Interviewer: The target is a ParB/RepB/Spo0J family partition protein from Actinoplanes, possibly a single domain: MSEPVEIRLDRLLFPRPVPAGCDWAVIGLWVTHQRKTSSPVDPPIVVRPEGDYYRIVDGRHRTIAGHLAGRDAIAAIVEPNDE

The starting antibody Fv, numbered sequentially along each chain, is: VH: QVQLVQSGAEVKKPGSSVKVSCKASGGSIKKYIISWVRQAPGQGLEWMGWIYGSIGLTNYAQKFQGRVIITADESSNTAYMELNSLKSEDTAVYYCAKIHLGDLTVVDGNVLSGLDIWGQGTMVTVSS VL: DIVLTQTPLSLPVSLGDQASISCRSSQSLLKSNGSNSLHWYLQKPGQSPKLLIYKVSNRDSGVPDRFSGSGSGTDFTLKISRVEAEDLGVYFCSQFTNNGVATFGAGTKLELK

The predicted pose of the binder on its target:
Amino acid sequence: MSEPVEIRLDRLLFPRPVPAGCDWAVIGLWVTHQRKTSSPVDPPIVVRPEGDYYRIVDGRHRTIAGHLAGRDAIAAIVEPNDE
Amino acid sequence: QVQLVQSGAEVKKPGSSVKVSCKASGGSIKKYIISWVRQAPGQGLEWMGWIYGSIGLTNYAQKFQGRVIITADESSNTAYMELNSLKSEDTAVYYCAKIHLGDLTVVDGNVLSGLDIWGQGTMVTVSS
Amino acid sequence: DIVLTQTPLSLPVSLGDQASISCRSSQSLLKSNGSNSLHWYLQKPGQSPKLLIYKVSNRDSGVPDRFSGSGSGTDFTLKISRVEAEDLGVYFCSQFTNNGVATFGAGTKLELK
């Protein structure tokens, strides 16, 4: 909906048990991509604000891969909470 | 230059718990995926689980689910494996090992590779 | 769970022999990009296991070129072109599933005749 922003990886919260259902082959492809380029991930992940943090709505594989690739931040779209 | 040094041998009674430590040097433990593997006397290798400390991500073998807790502590640069409700068949040498990530610029989708750096092992004996 | 079956369980050799160890997987380890997640370890008596070969055919740092790995899908082989005394011990194959679950073969003991 809005423009993507870069969110620090240490400000992201994973859903419930990460990584129930994680596909490590998919994660590996994202690690390679993120190490080969400094470009923002595309598509950006989707998050919602939660206090001083952001809860991941979509993009757990890209986020795990960002950590493994040594990135500091990841491109994200921030969805509003139901206020 | 990464090295993993484990805590000393332990003798335990059935029903008790053990917590084995695995201290890293030459690197930060939270940047590694640390696996735990055990070997009963005269037997093969049995994978127990691993942790990626940067995000607290754990994965446990089904056999140990509910009995094993793997943690990592950044301040002490140490990973831990705790095994609860010990039985005599838990008598084994327990190893920690780092997952080899290889050349991540090569597209192959197999980020979880072999275990390239191993601790020296910790003998845990469970007897009445 | 994926079961890895090693043959033989014991392999008596003379120094200088060629040796071949098989690892068979209960399910294909072949991914759509042609890669396989199959690794080999050597455990010498009284020592921790050491990685020899990762991802079928890649030698770990410091592993002599007399060790080679091959195979795809369900059938994998570790070959030693000329056995040396330092090669004696137990060889294990292992794999990680796409869900990050590892298993090991039962091992093959390479020993002198």

Designer: Every structure and effect here comes from prediction, without laboratory measurement.

Interviewer: What does VL Lys31Asp do?

Designer: Predicted affinity is higher. In CDR-L1, lysine only grazes target Ala25, whereas aspartate packs against it, and VH Val111 gains a backbone hydrogen bond with target Trp24. The shorter, acidic side chain may sit better near target Asp23 and Ala25, though no charge pairing explains it. This becomes the template.

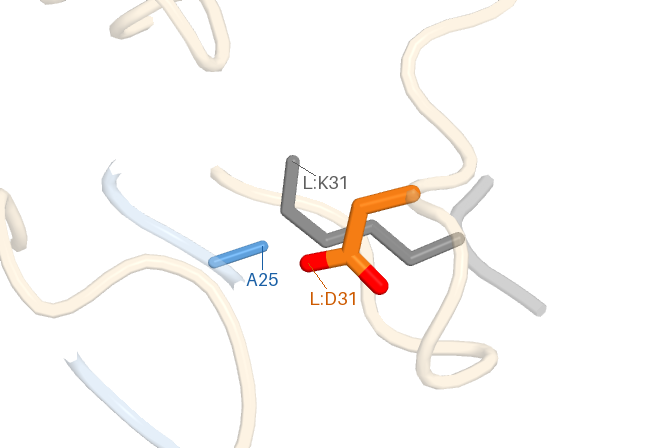
VL Lys31Asp beside target Ala25, with the old side chain gray, the new one orange and target residues blue. These views use one predicted model apiece and draw its polar contacts as dashes; the discussion ignores those that don't recur across predictions.

Interviewer: And VH Gly102Gln, in CDR-H3?

Designer: It is predicted to diminish binding. Both residues merely brush target Arg35, while VH Tyr52 loses its hydrogen bond to the target Leu68 backbone. The cost may therefore be indirect.

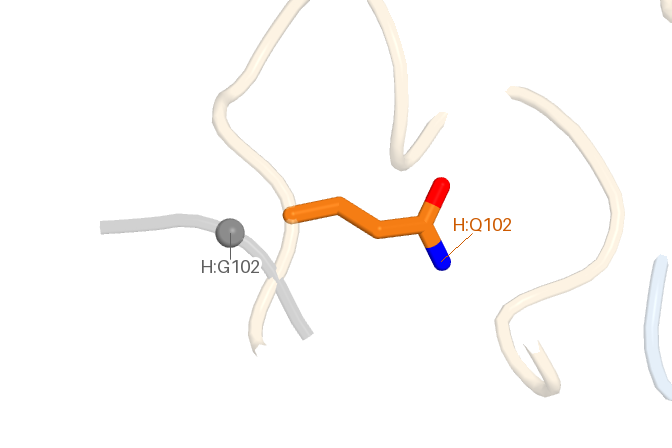
VH Gly102Gln, with no target residue close enough to draw.

Interviewer: What about VH Gly102Lys/Val111Met with VL Asp31Ser?

Designer: Predicted affinity decreases sharply, and no reliable complex emerges. In the template, VH Val111 packs against target Trp24 and Leu68, and VL Asp31 against Ala25. Methionine may fit poorly there, but the three effects cannot be separated.

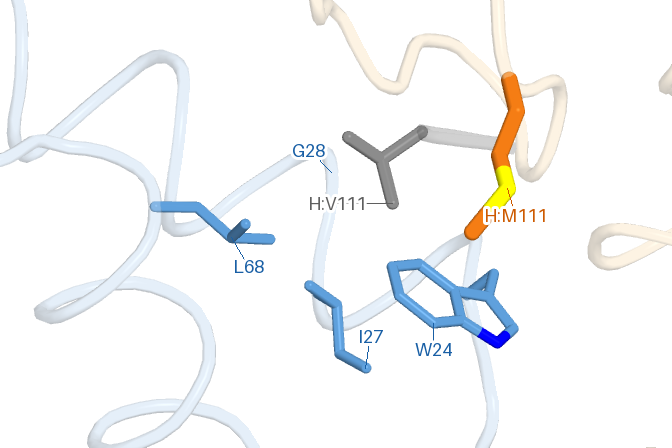
VH Val111Met with target Trp24, Ile27, Gly28 and Leu68.

Interviewer: How does VH Gly109Trp with VL Asn98Leu fare?

Designer: It underperforms badly in silico, with no dependable binding pose. VH Gly109 skims target Trp24, Ala25 and Gly28, so an indole may lack room. VL Asn98, in CDR-L3, makes a backbone hydrogen bond with Trp24, and replacing it could also contribute.

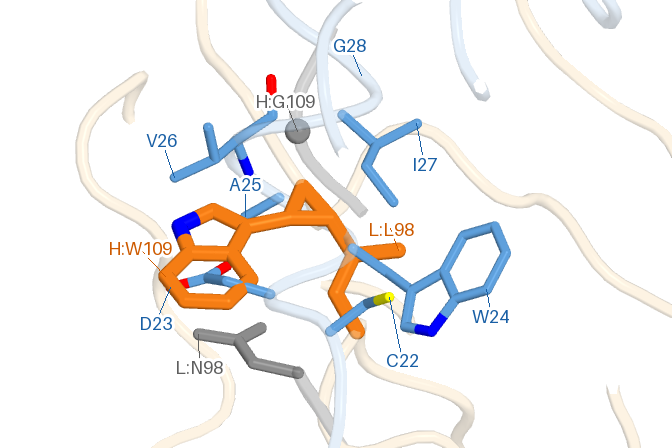
VH Gly109Trp and VL Asn98Leu overlaid on the template's pose, with target residues Cys22 through Gly28.

Interviewer: And VH Ile55Leu/Gly109Phe/Leu112Ala?

Designer: Predicted affinity is far lower, and the placement is uncertain. This variant reshapes VH Ile55, which packs against target Phe14, Ile64 and His67, adds bulk at VH 109, and trims VH Leu112, which rests on Trp24. Any of these could be responsible.

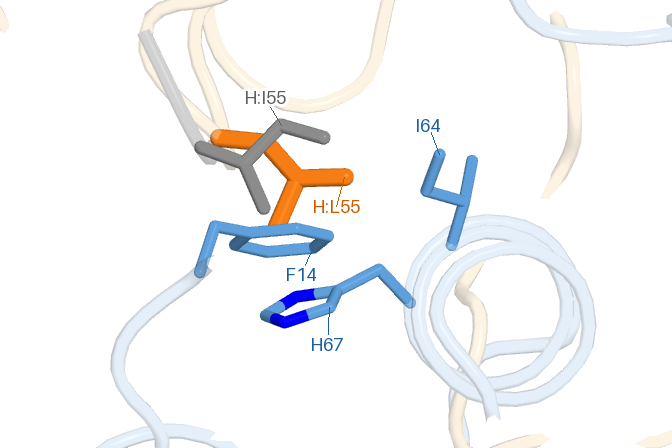
VH Ile55Leu overlaid on the template's pose, with target Phe14, Ile64 and His67.

Interviewer: What happens with VH Leu112Asp alone?

Designer: It is predicted to be strongly deleterious, leaving no credible pose. Leucine offers target Trp24 a hydrophobic surface. Aspartate probably removes that packing and puts a charge where shedding water is costly.

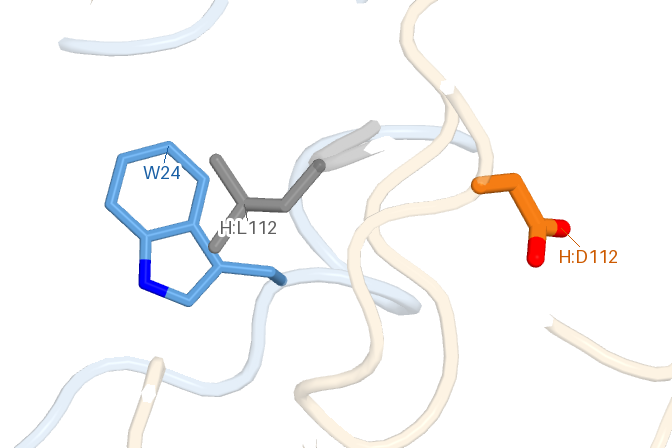
VH Leu112Asp overlaid on the template's pose, with target Trp24.

Interviewer: And VH Gly102Glu/Asp103Trp/Val111Leu?

Designer: Predicted affinity falls steeply, again without a trustworthy complex. VH Gly102 and Asp103 hardly reach target Arg35, whereas VH Val111 sits against Trp24 and Leu68. Its site may suit a compact side chain, but neither larger replacement appears alone.

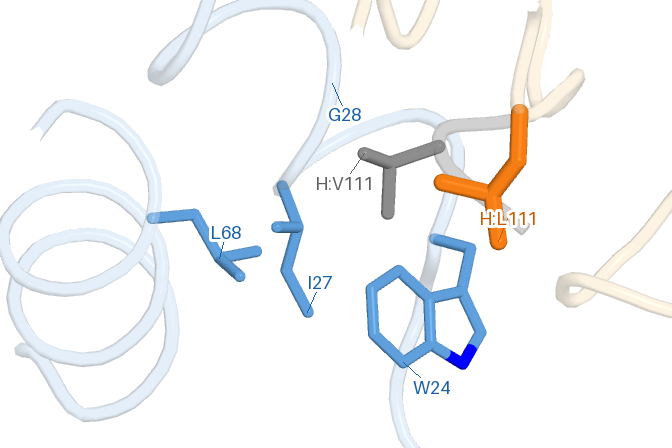
VH Val111Leu with target Trp24, Ile27, Gly28 and Leu68.

Interviewer: What about VH Leu104Lys with VL Asn33Phe?

Designer: The pair is predicted to boost binding. In CDR-L1, asparagine packs against target Leu29, while phenylalanine covers Ala25, Val26 and Leu29, a nonpolar helical patch suited to a ring. VH 104 goes from no stable contact to grazing target Arg35, and VH Val107 gains packing on Gly28. The ring is the likelier contributor, but both substitutions enter the template together.

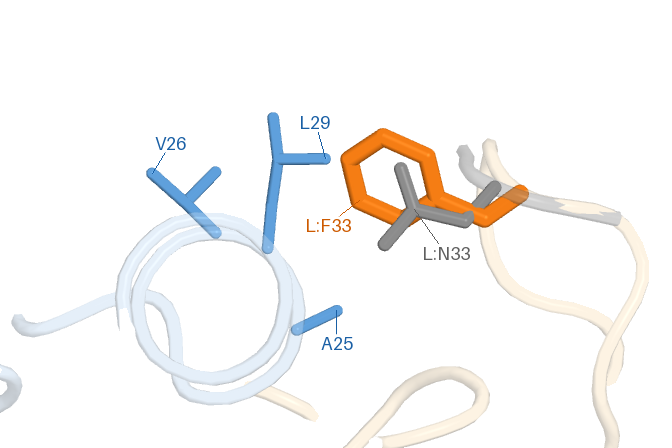
VL Asn33Phe with target Ala25, Val26 and Leu29.

Interviewer: And VH Tyr52Glu/Ile55His, in CDR-H2?

Designer: Predicted affinity is much lower, and the Fv has no convincing placement. VH Tyr52 packs against target Ile64, His67 and Leu68 and hydrogen-bonds to the backbone of the latter two. VH Ile55 covers Phe14, Ile64 and His67. More polar replacements plausibly suit this largely hydrophobic surface poorly.

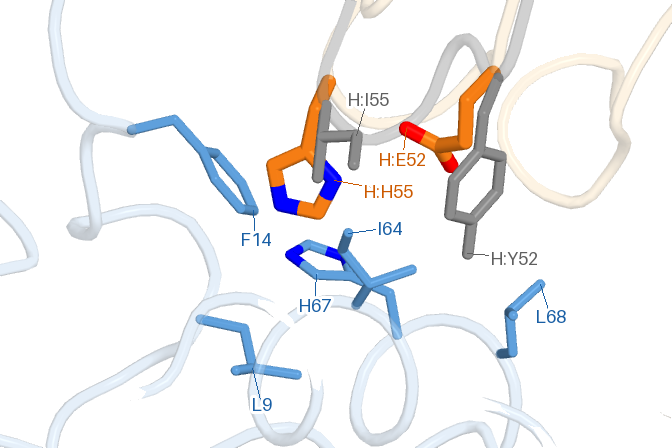
VH Tyr52Glu/Ile55His overlaid on the template's pose, with target Leu9, Phe14, Ile64, His67 and Leu68.

Interviewer: What does VH Gly102Gln do on the current template?

Designer: Here it is predicted to be neutral. Position 102 now hydrogen-bonds to target Arg35 through its backbone, which either residue can do. VH Val111 trades packing on target Leu68 for Ile27. The substitution's effect seems to depend on context, and glycine stays.

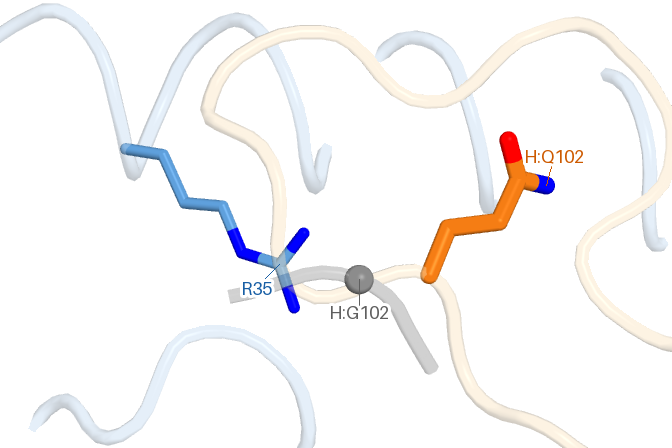
VH Gly102Gln with target Arg35.

Interviewer: How about VH Leu101Ile with VL Ser32Lys/Asn98Ser?

Designer: This variant outperforms the template in silico. VH Ile101 packs against target Leu68, which leucine only brushed. VL Lys32 forms a salt bridge with target Asp23, where serine had no lasting contact. VL Ser98 keeps the backbone bond with Trp24, although VL Phe33 loses Val26. Better packing and charge pairing may both help, and all three substitutions join the template.

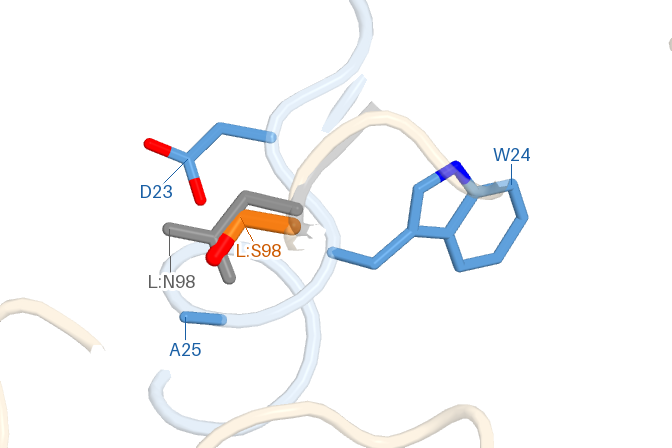
VL Asn98Ser with target Asp23, Trp24 and Ala25.

Interviewer: And VH Ser54Gln with VL Asn99Phe/Gly100Leu?

Designer: Predicted affinity drops greatly. VH 54 still packs against target His67. In CDR-L3, light touches become packing, with Phe99 on target Gly21 and Cys22 and Leu100 on Trp24. CDR-H3 gains contacts with Trp24, Ala25 and Thr32, but VH Gly102, Lys104 and Thr105 lose their holds on Arg35. The added bulk may shift the Fv unfavorably.

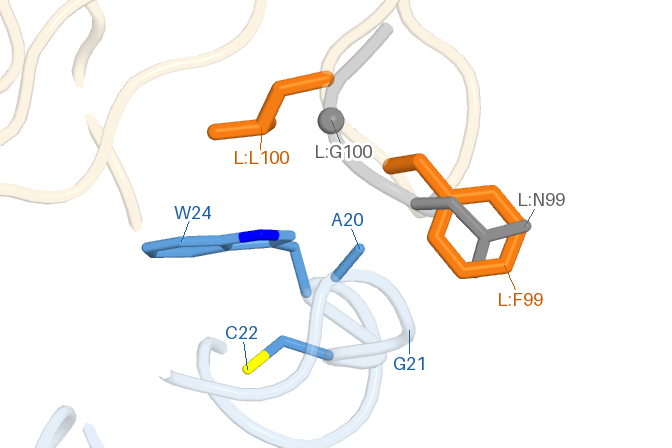
VL Asn99Phe/Gly100Leu with target Ala20, Gly21, Cys22 and Trp24.

Interviewer: What about VH Ser54Ala?

Designer: Predicted affinity is essentially unchanged. Alanine packs against target His67 as serine does, suggesting the hydroxyl is dispensable. The template keeps serine.

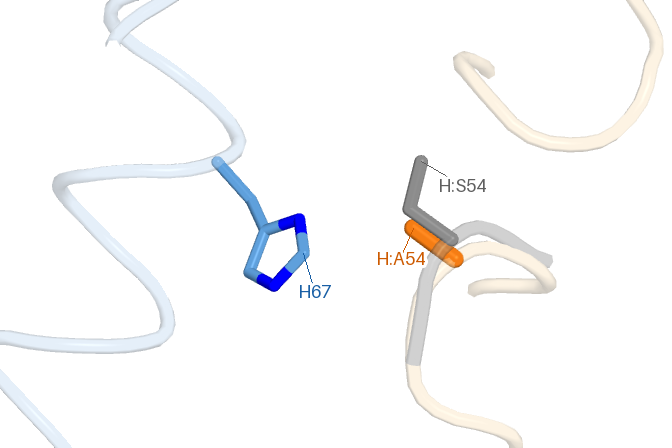
VH Ser54Ala with target His67.

Interviewer: And VH Ile33Val/Ser54Met?

Designer: The pair is predicted to be deleterious. In CDR-H1, isoleucine reaches target Trp24, but the shorter valine makes no consistent contact. Methionine retains His67, while VH Tyr52 loses Ile64 and VL Phe33 regains Val26. Either the shortening or the added bulk could be costly.

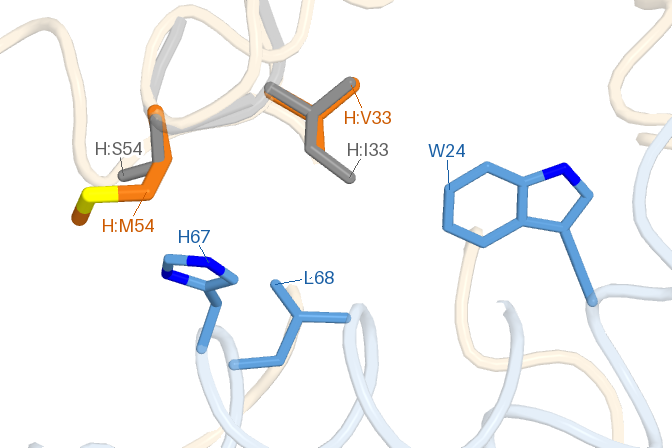
VH Ile33Val/Ser54Met with target Trp24, His67 and Leu68.

Interviewer: How does VH Gly109Asp with VL Ser98Thr do?

Designer: It is predicted to diminish binding severely. Aspartate packs against target Leu29, where glycine skimmed Trp24, Ala25 and Gly28. Threonine keeps the Trp24 backbone bond and adds packing on Ala25. Despite other gains, VH Ser54 loses target His67, and VH Lys104 and Thr105 lose Arg35. Crowding against the helix may be responsible, though neither substitution is isolated.

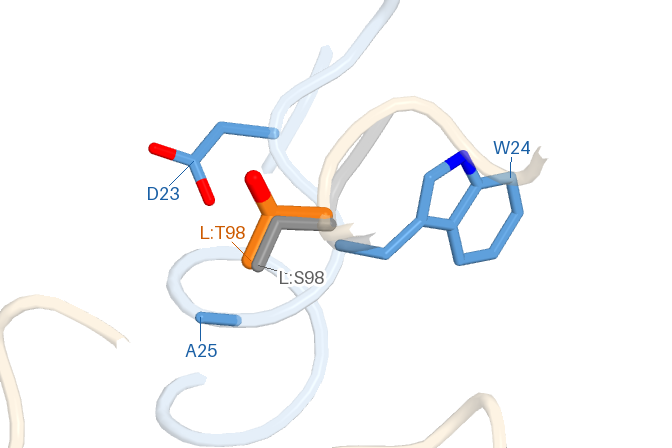
VL Ser98Thr with target Asp23, Trp24 and Ala25.

Interviewer: Which design is best overall?

Designer: The template carrying VH Leu101Ile/Leu104Lys and VL Lys31Asp/Ser32Lys/Asn33Phe/Asn98Ser. Its predicted affinity is far higher than the starting design's, with moderate confidence in the modelled interface. Its sequence is: VH: QVQLVQSGAEVKKPGSSVKVSCKASGGSIKKYIISWVRQAPGQGLEWMGWIYGSIGLTNYAQKFQGRVIITADESSNTAYMELNSLKSEDTAVYYCAKIHIGDKTVVDGNVLSGLDIWGQGTMVTVSS VL: DIVLTQTPLSLPVSLGDQASISCRSSQSLLDKFGSNSLHWYLQKPGQSPKLLIYKVSNRDSGVPDRFSGSGSGTDFTLKISRVEAEDLGVYFCSQFTSNGVATFGAGTKLELK

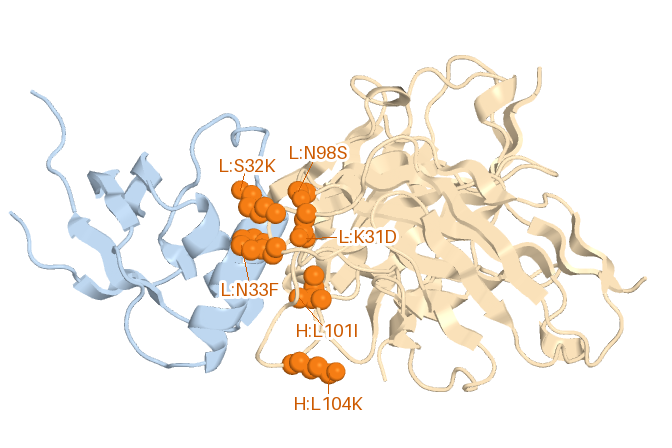
The final complex, with the target pale blue, the binder pale orange and side chains that differ from the start as orange spheres.

Interviewer: What does this target want from a binder?

Designer: The predictions favor hydrophobic enclosure of target Trp24 by VH Ile33, Trp50, Leu57, Val111 and Leu112, with backbone hydrogen bonds from VH Val111 and VL Ser98. They favor aromatic and branched side chains, VH Tyr52, Ile55 and Ile101, over the target patch of Phe14, Ile64, His67 and Leu68. CDR-H3 residues 102 and 104 to 107 follow the helix from target Gly28 to Lys36, bonding to Thr32 and Arg35 through their backbone.

In VL, the favored arrangement is Asp31 against target Ala25, a positive charge at 32 facing Asp23, and a ring at 33 over Ala25 and Leu29. Serine or alanine suits VH 54.

The clearest thing to avoid is an acidic residue at VH 112. Combined substitutions also argue, less directly, against polar replacements at VH 52 and 55, enlarging VH Gly109 or Val111, and bulk at VL 99 and 100. Extra contacts are not favored when they come with a loosened hold on target Arg35.